# Mutating a minibinder against a CopC domain-containing protein

The target is a CopC domain-containing protein from an Actinomycetes bacterium.

Target sequence: MKKVTCAVIAITLILVGIQNANAHAQLTSSVPRKNQTIKVLPGLVWLEFDGNLLSFGDKQINRLTVTNAKKVRVDVGGSIVGGARISTKLKTGLPHGKYLVSYRIVSEDGHPVAGSYSFTYKPK

Starting binder sequence: MSKKEEVLERAKELIKEAKEEGLKAERFEFEVDGREIHLVRYKVNGNKLIFLEDKDKGKFALYLKEKGAKKSSVVEITEEEYNEFV

In silico complex, binder last:
């Protein structure tokens, strides 16, 4: 392998690796799970991604909301970001029904990622 | 030296290194609840330096994650400080 070729390959691999890392902050798990029916409402909704989220402390650039079937917000506001996780607290005393979890997060590489899913809270 | 001053001094070192190596910043622009957010990122030898501008609130911040560190550093900076780097 020629030394010039090795240097070019190394530079190319770094750029490709950076680009691949920049494309990612995919939702990997959540509580409640996507399309889950639950009997007990959790105090927190948690989302975990496959990479760290960018956080500037009290300068909110990540958003996580929960709405009911009438599109009324039922989280208390103020998402908490730690590493690859974002969470929000639910209001107390929520009725049974279907709830939509909506997120727009920013990966540590600066790329925004958005999505939504639902869960259902009912006795059985 | 304050935490802010330490982070800013480190940022100056990393930017100087980036310029010497011909590395260019990456820029990202998006909206959060109607607020325009600008991010300017430098990646220098495994160190990550990201400047934030929240244009509608006139707020600026700096994120630094050093190679091998478990924790990042985040400090609020002035517009003057931001303009020195971006």
């Amino acid at each position: 392998m020629k030394k010039v070729t090795c240097a070019v390959i190394a530079i190319t691999l770094i750029l490709v690796g950076i680009q691949n890392a920049n494309a990612h902050a995919q939702l990997t798990s959540s509580v409640p799970r996507k399309n889950q029916t639950i009997k007990v409402l959790p105090g927190l909704v948690w989302l975990e991604f496959d990479g760290n989220l960018l956080s500037f402390g009290d300068k909110q650039i990540n958003r996580l909301t929960v709405t009911n079937a009438k599109k009324v917000r039922v989280d208390v506001g103020g998402s908490i970001v730690g590493g690859a996780r974002i969470s929000t607290k639910l209001k107390t005393g929520l009725p049974h029904g279907k709830y939509l979890v909506s997120y727009r997060i920013v990966s540590e590489d600066g790329h925004p990622v958005a999505g939504s899913y639902s869960f259902t809270y009912k006795p059985k | 030296m304050s935490k802010k001053e330490e982070v800013l001094e480190r940022a100056k070192e990393l930017i100087k290194e980036a310029k010497e190596e011909g590395l260019k910043a990456e820029r990202f622009e998006f909206e959060v609840d109607g607020r325009e957010i600008h991010l300017v990122r430098y990646k220098v030898n495994g160190n990550k330096l990201i400047f934030l501008e929240d244009k509608d609130k006139g707020k600026f911040a700096l994120y630094l994650k050093e190679k091998g560190a478990k924790k990042s550093s985040v400090v609020e900076i002035t517009e003057e400080e931001y303009n020195e780097f971006v």

All structures and binding effects here, however plausible, are computed predictions rather than measurements.

## The binder's first two strands

Binder Val32, in strand 1, packs against target Ile61. What happens on mutating Val32 to Pro?

Result: The mutant is a poorer predicted binder than the starting design, which remains the incumbent. It cannot be placed reliably on the target. Proline lacks a backbone NH and probably distorts the strand.

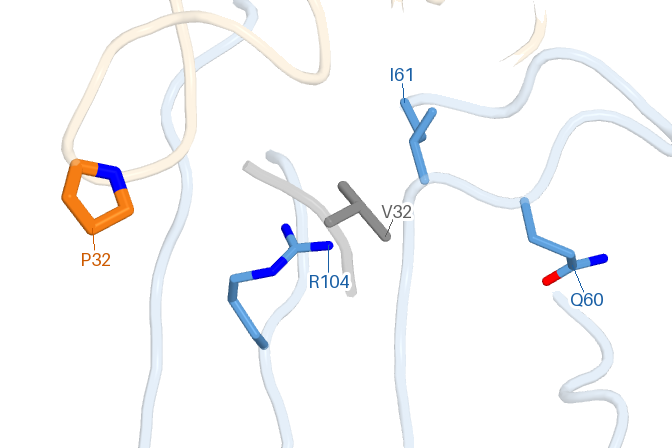
Val32 to Pro, overlaid on the earlier pose near target Gln60, Ile61 and Arg104, with the old side chain gray, the new one orange and target residues blue. The close-ups each come from a single predicted structure, whose polar contacts are dashed; the description keeps to bonds found in a majority of the models.

Binder Phe30 lies on target Val106 and Pro112, Asp33 forms a salt bridge with target Arg63, and Ala61 touches target Phe56. What comes of combining Phe30 to Trp, Asp33 to Trp and Ala61 to Glu?

Result: Predicted binding is about level, and the incumbent stays. Trp30 adds target Arg104, Trp33 trades the salt bridge for packing and a hydrogen bond to the target Asn62 backbone, and Glu61 still touches Phe56. Binder Tyr63 loses its hydrogen bond to target Glu108. Gains and losses may cancel.

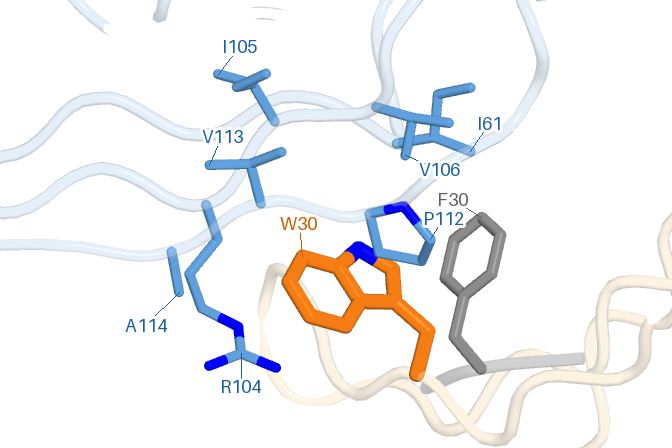
Phe30 to Trp, with target Arg104, Val106 and Pro112.

In strand 2, binder Leu39 contacts target Phe56 and Gly110. How does Leu39 to Arg fare?

Result: This is a poorer predicted binder, with no dependable pose, and it is dropped. A long, charged side chain probably suits this largely nonpolar patch badly.

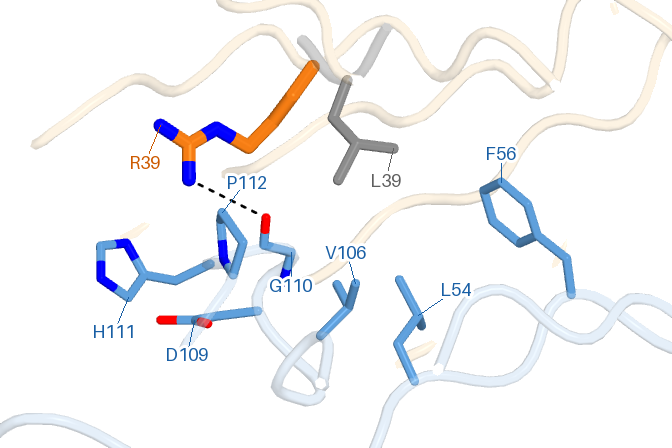
Leu39 to Arg, with target Phe56, Val106 and Gly110.

## Around target Phe56 and Asp109

Binder Tyr63, in strand 4, packs against target Leu54, Phe56 and Glu108 and hydrogen-bonds to Glu108. What does Tyr63 to Asn do?

Result: A better predicted binder emerges and becomes the incumbent. Asn63 gives up Glu108 but keeps Leu54 and Phe56, and its amide hydrogen-bonds to the target Ser55 backbone. Binder Leu52 also reaches target Ile61. The new bond may help, though it need not be the only way to suit this site.

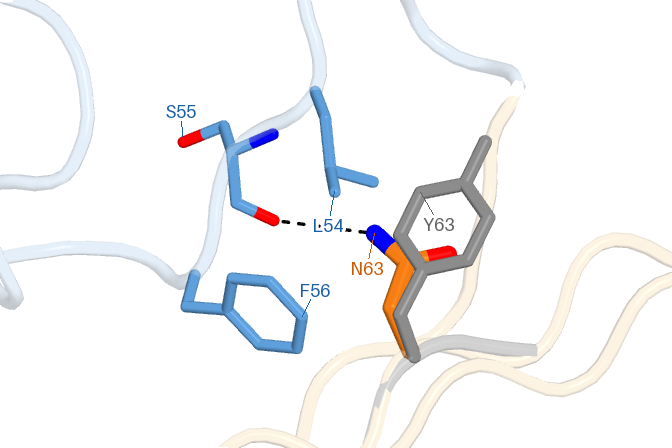
Tyr63 to Asn, with the old binder overlaid on the new pose, beside target Leu54, Ser55 and Phe56.

Binder Lys48, in strand 3, forms a salt bridge with target Asp109. What is the effect of Lys48 to Tyr?

Result: The mutant is neither a better nor a poorer predicted binder, so Lys48 stays. Tyr48 packs against Asp109, and binder Phe28 picks up target Pro112. Packing seems an adequate substitute for the charge pair.

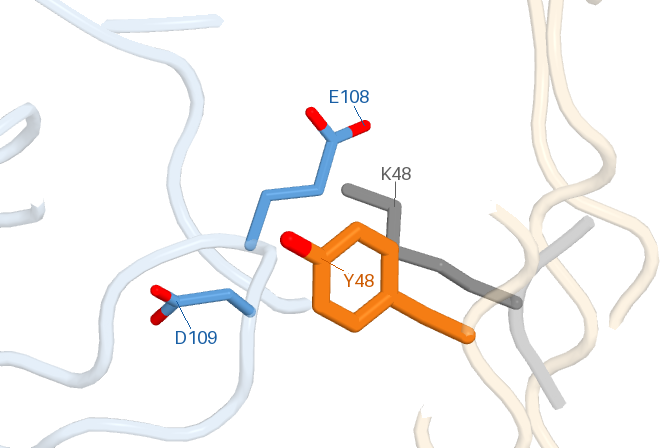
Lys48 to Tyr, with target Glu108 and Asp109.

Binder Arg41, in strand 2, meets target Asp109 through packing, a salt bridge and a backbone hydrogen bond. What follows from Arg41 to Thr?

Result: The mutant takes over as incumbent, being a better predicted binder. Thr41 only grazes target Asp109 and Gly110, but binder Glu26 now hydrogen-bonds to target His111, Phe28 reaches target Pro112, and binder Lys43 meets Asp109. A short, neutral residue may let its neighbors settle closer.

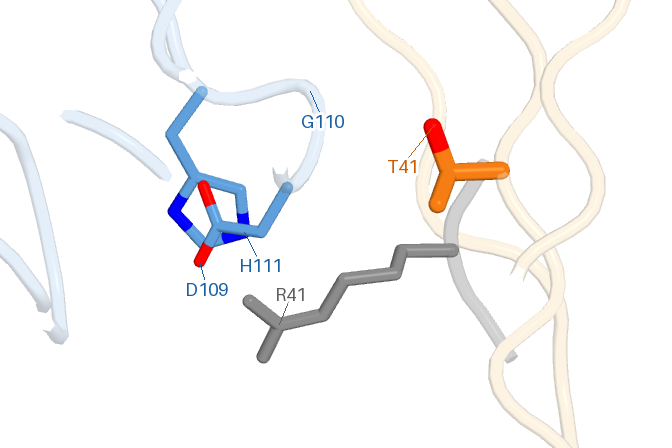
Arg41 to Thr, with target Asp109, Gly110 and His111.

Binder Leu62, in strand 4, has only marginal contact with target Phe56. What about Leu62 to Glu?

Result: It is a far poorer predicted binder, without a reliable pose, and is discarded. Strand side chains alternate sides, and positions 61 and 63 face the target, so Leu62 probably points into the binder's core, where a charge would be costly.

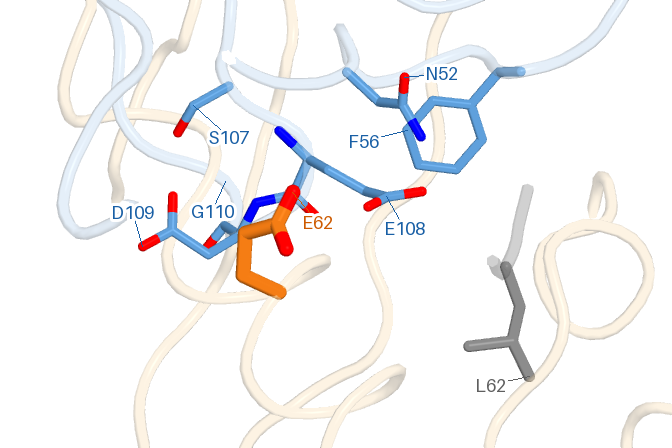
Leu62 to Glu, overlaid on the earlier pose, with target Phe56, Glu108 and Asp109.

In strand 5, binder Val74 rests on target Phe56. Does Val74 to Thr matter?

Result: Predicted binding hardly moves, and Val74 stays. Thr74 keeps the contact, probably because it shares valine's branched shape. Binder Asn63 loses its bond to target Ser55 at no evident cost.

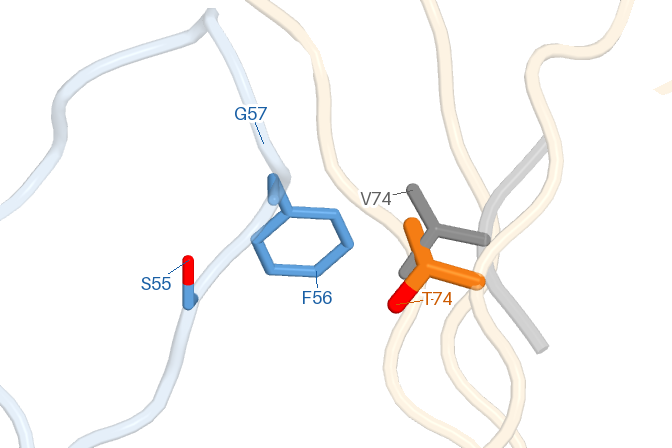
Val74 to Thr, with target Ser55, Phe56 and Gly57.

Binder Thr41 sits at the fringe of target Asp109 and Gly110. How does Thr41 to Glu compare?

Result: Glutamate makes a poorer predicted binder, so Thr41 is kept. Glu41 presses on Asp109, while binder Glu26 and Lys43 lose their newly gained interactions. Like charges may repel, but since arginine also trails threonine, length may matter too.

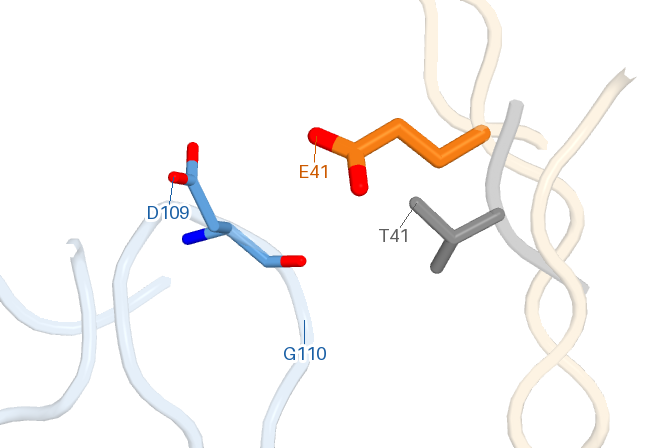
Thr41 to Glu, with target Asp109 and Gly110.

## Along the binder's first strand

Binder Glu26 packs against target His111 and hydrogen-bonds to it. What does Glu26 to Ile bring?

Result: The mutant is a far poorer predicted binder and is set aside. Its position on the target is uncertain. Isoleucine cannot accept the hydrogen bond, which suggests that this polar contact helps anchor the strand.

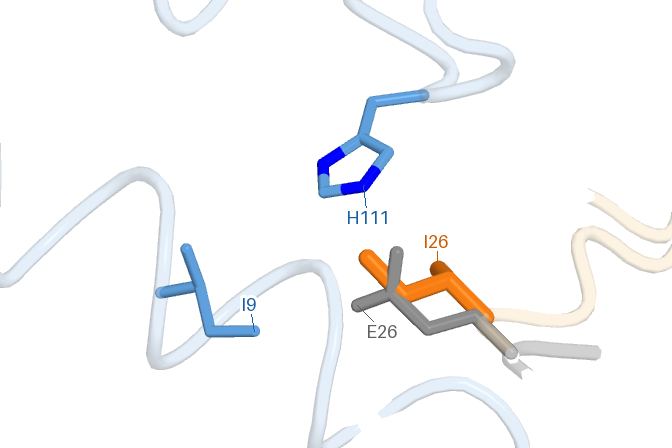
Glu26 to Ile, overlaid on the earlier pose, with target Ile9 and His111.

Binder Phe28 covers target Gly110, His111 and Pro112. What changes with Phe28 to Trp?

Result: The two are comparable predicted binders, and the incumbent stands. Trp28 keeps His111 and Pro112 but loses Gly110. Either aromatic ring appears to serve.

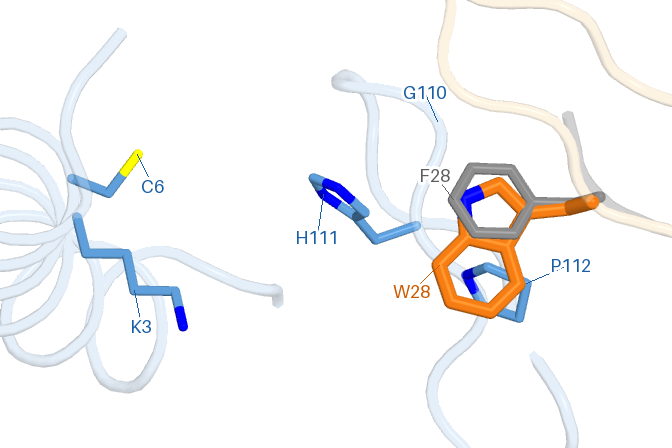
Phe28 to Trp, with target Gly110, His111 and Pro112.

Binder Glu29 has no lasting target contact, Val32 packs against target Gln60 and Ile61, and Asn63 meets target Leu54, Ser55 and Phe56. How do Glu29 to Tyr, Val32 to Ala and Asn63 to His work together?

Result: They give a poorer predicted binder, and none is kept. Tyr29 stays clear of the target, Ala32 only brushes it, and His63 keeps its packing but loses the Ser55 bond. Binder Asp33 loses a salt bridge to target Arg73, while binder Glu31 gains one to target Arg63. Thinner packing at position 32 may contribute, but no mutation is isolated.

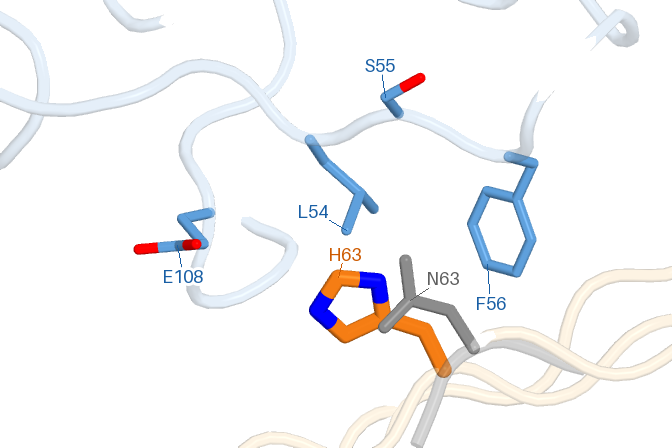
Asn63 to His, with target Leu54, Ser55, Phe56 and Glu108.

## The binder's fourth strand and its neighbors

Binder Lys59 lies just within reach of the target's own Lys59. What happens with binder Lys59 to Val?

Result: Valine yields a better predicted binder, the new incumbent. Val59 packs against the target lysine. It probably helps by removing a like charge and offering a nonpolar surface to the lysine's hydrocarbon stem.

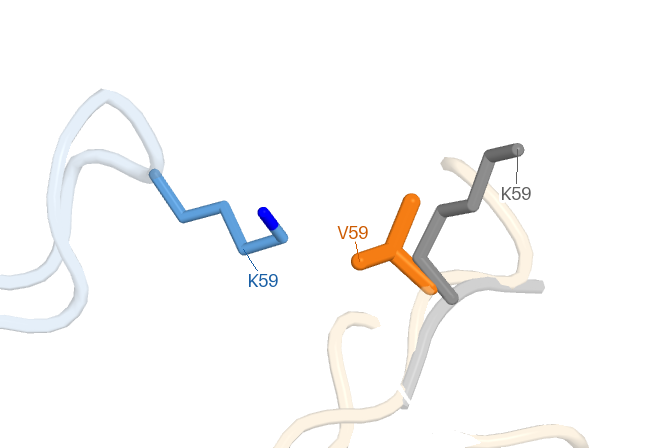
Binder Lys59 to Val, with target Lys59.

Binder Lys48 now packs against target Asp109, Asn63 meets target Leu54, Ser55 and Phe56, and Val74 touches Phe56. What is the joint effect of Lys48 to Tyr, Asn63 to Trp and Val74 to Thr?

Result: This mutant is a better predicted binder, and all three mutations enter the incumbent. Tyr48 and Thr74 keep their partners, while Trp63 gives up the Ser55 bond and spans target Leu54, Phe56 and Glu108. Binder Leu39 and Ile50 lose touch with Phe56. The broad indole ring is a plausible contributor, since the other two mutations were neutral earlier, but it is not tested alone.

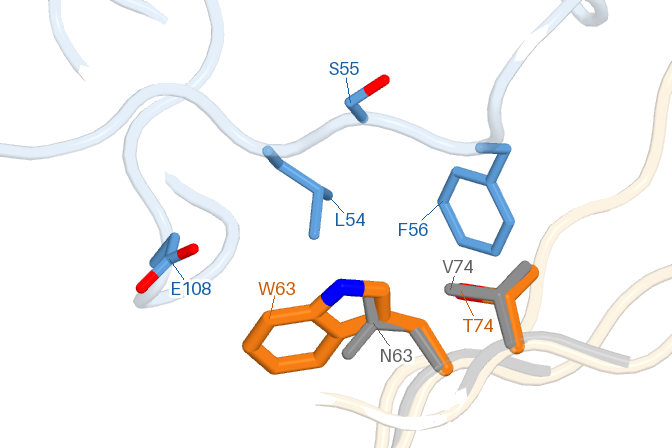
Asn63 to Trp and Val74 to Thr, with the old binder overlaid on the new pose, beside target Leu54, Phe56 and Glu108.

Binder Leu62 still only skims target Phe56. How does Leu62 to Phe perform?

Result: A far poorer predicted binder results, so Leu62 stays. Phe62 is no more engaged with the target, and packing is lost between binder Glu26, Leu39 and Leu52 and target His111, Val106 and Lys59, respectively. With glutamate also disfavored, the binder's core probably needs leucine's size as well as its nonpolar character.

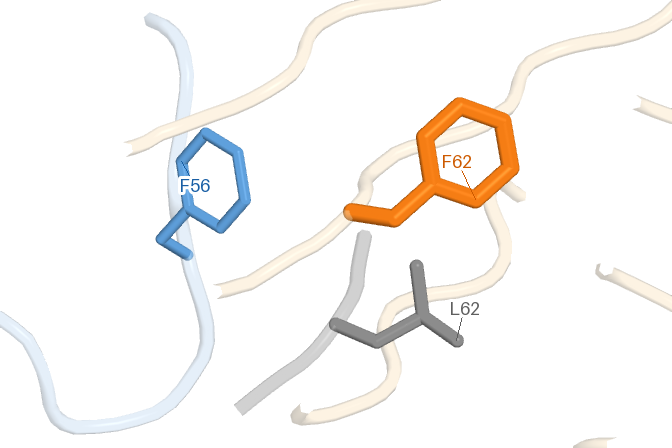
Leu62 to Phe, with target Phe56.

Binder Val59 packs against target Lys59, while binder Ala61 and Thr74 touch target Phe56. What comes of Val59 to Lys, Ala61 to Gln and Thr74 to Met?

Result: The combination is a far poorer predicted binder and is not adopted. The pose shifts, and binder Lys59 and Gln61 make no stable target contact, although Met74 still reaches Phe56. Undoing the favorable valine mutation probably contributes, but the effects cannot be separated.

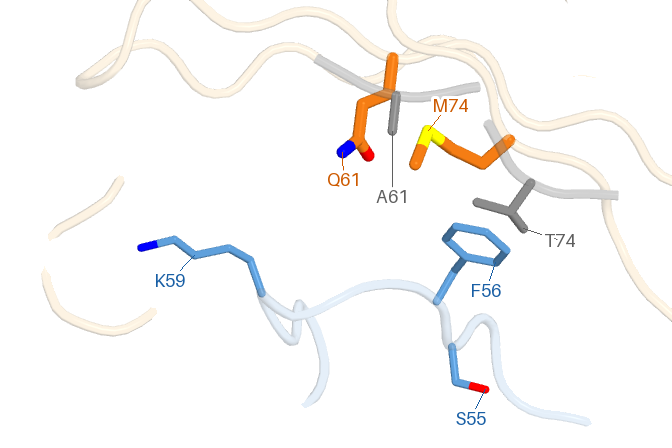
Ala61 to Gln and Thr74 to Met, with target Ser55, Phe56 and Lys59.

Binder Ala61 presents only a methyl group to target Phe56. What does Ala61 to Trp do?

Result: The incumbent holds, as the mutant is a far poorer predicted binder. Trp61 still touches Phe56, but binder Leu52 loses target Lys59, binder Arg35 comes close to that like charge, and packing on target Val106 and His111 is lost. Glutamate was tolerated here in a combination, so the rigid bulk of tryptophan is the likelier problem.

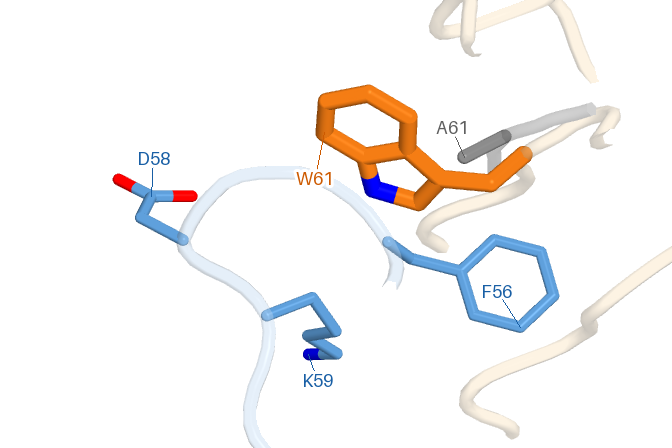
Ala61 to Trp, with target Phe56, Asp58 and Lys59.

## The whole interface

The best design carries Arg41 to Thr, Lys48 to Tyr, Lys59 to Val, Tyr63 to Trp (by way of Asn) and Val74 to Thr. It is a far better predicted binder than the start, with a confidently modelled interface.

Final binder sequence: MSKKEEVLERAKELIKEAKEEGLKAERFEFEVDGREIHLVTYKVNGNYLIFLEDKDKGVFALWLKEKGAKKSSTVEITEEEYNEFV

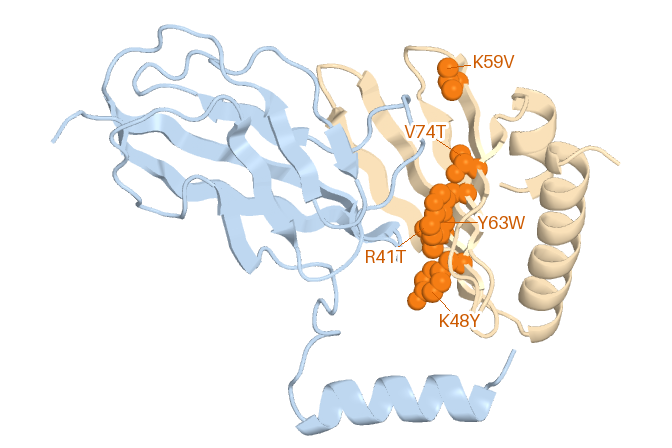
The final complex, with the target pale blue, the binder pale orange and side chains that differ from the start as orange spheres.

The predictions favor enclosing target Phe56 with binder Leu52, a small Ala61, valine or threonine at 74, and Trp63, which also covers target Leu54 and Glu108. Beside target Lys59 they favor nonpolar binder Val59, with binder Glu76 supplying the opposite charge.

Along the target's Arg104 to Pro112 stretch, they favor aromatic rings at binder positions 28 and 30, nonpolar Leu39 against target Val106, and binder Glu26 hydrogen-bonding to target His111. Binder Val32 covers target Ile61. Near target Asp109, a short, neutral residue is preferred at binder position 41, while lysine or tyrosine serves at 48.

In the binder, the predictions argue against proline at 32, arginine at 39, long charged side chains at 41, isoleucine at 26, lysine at 59 and tryptophan at 61. They also favor leaving Leu62 alone, despite its marginal contact with the target.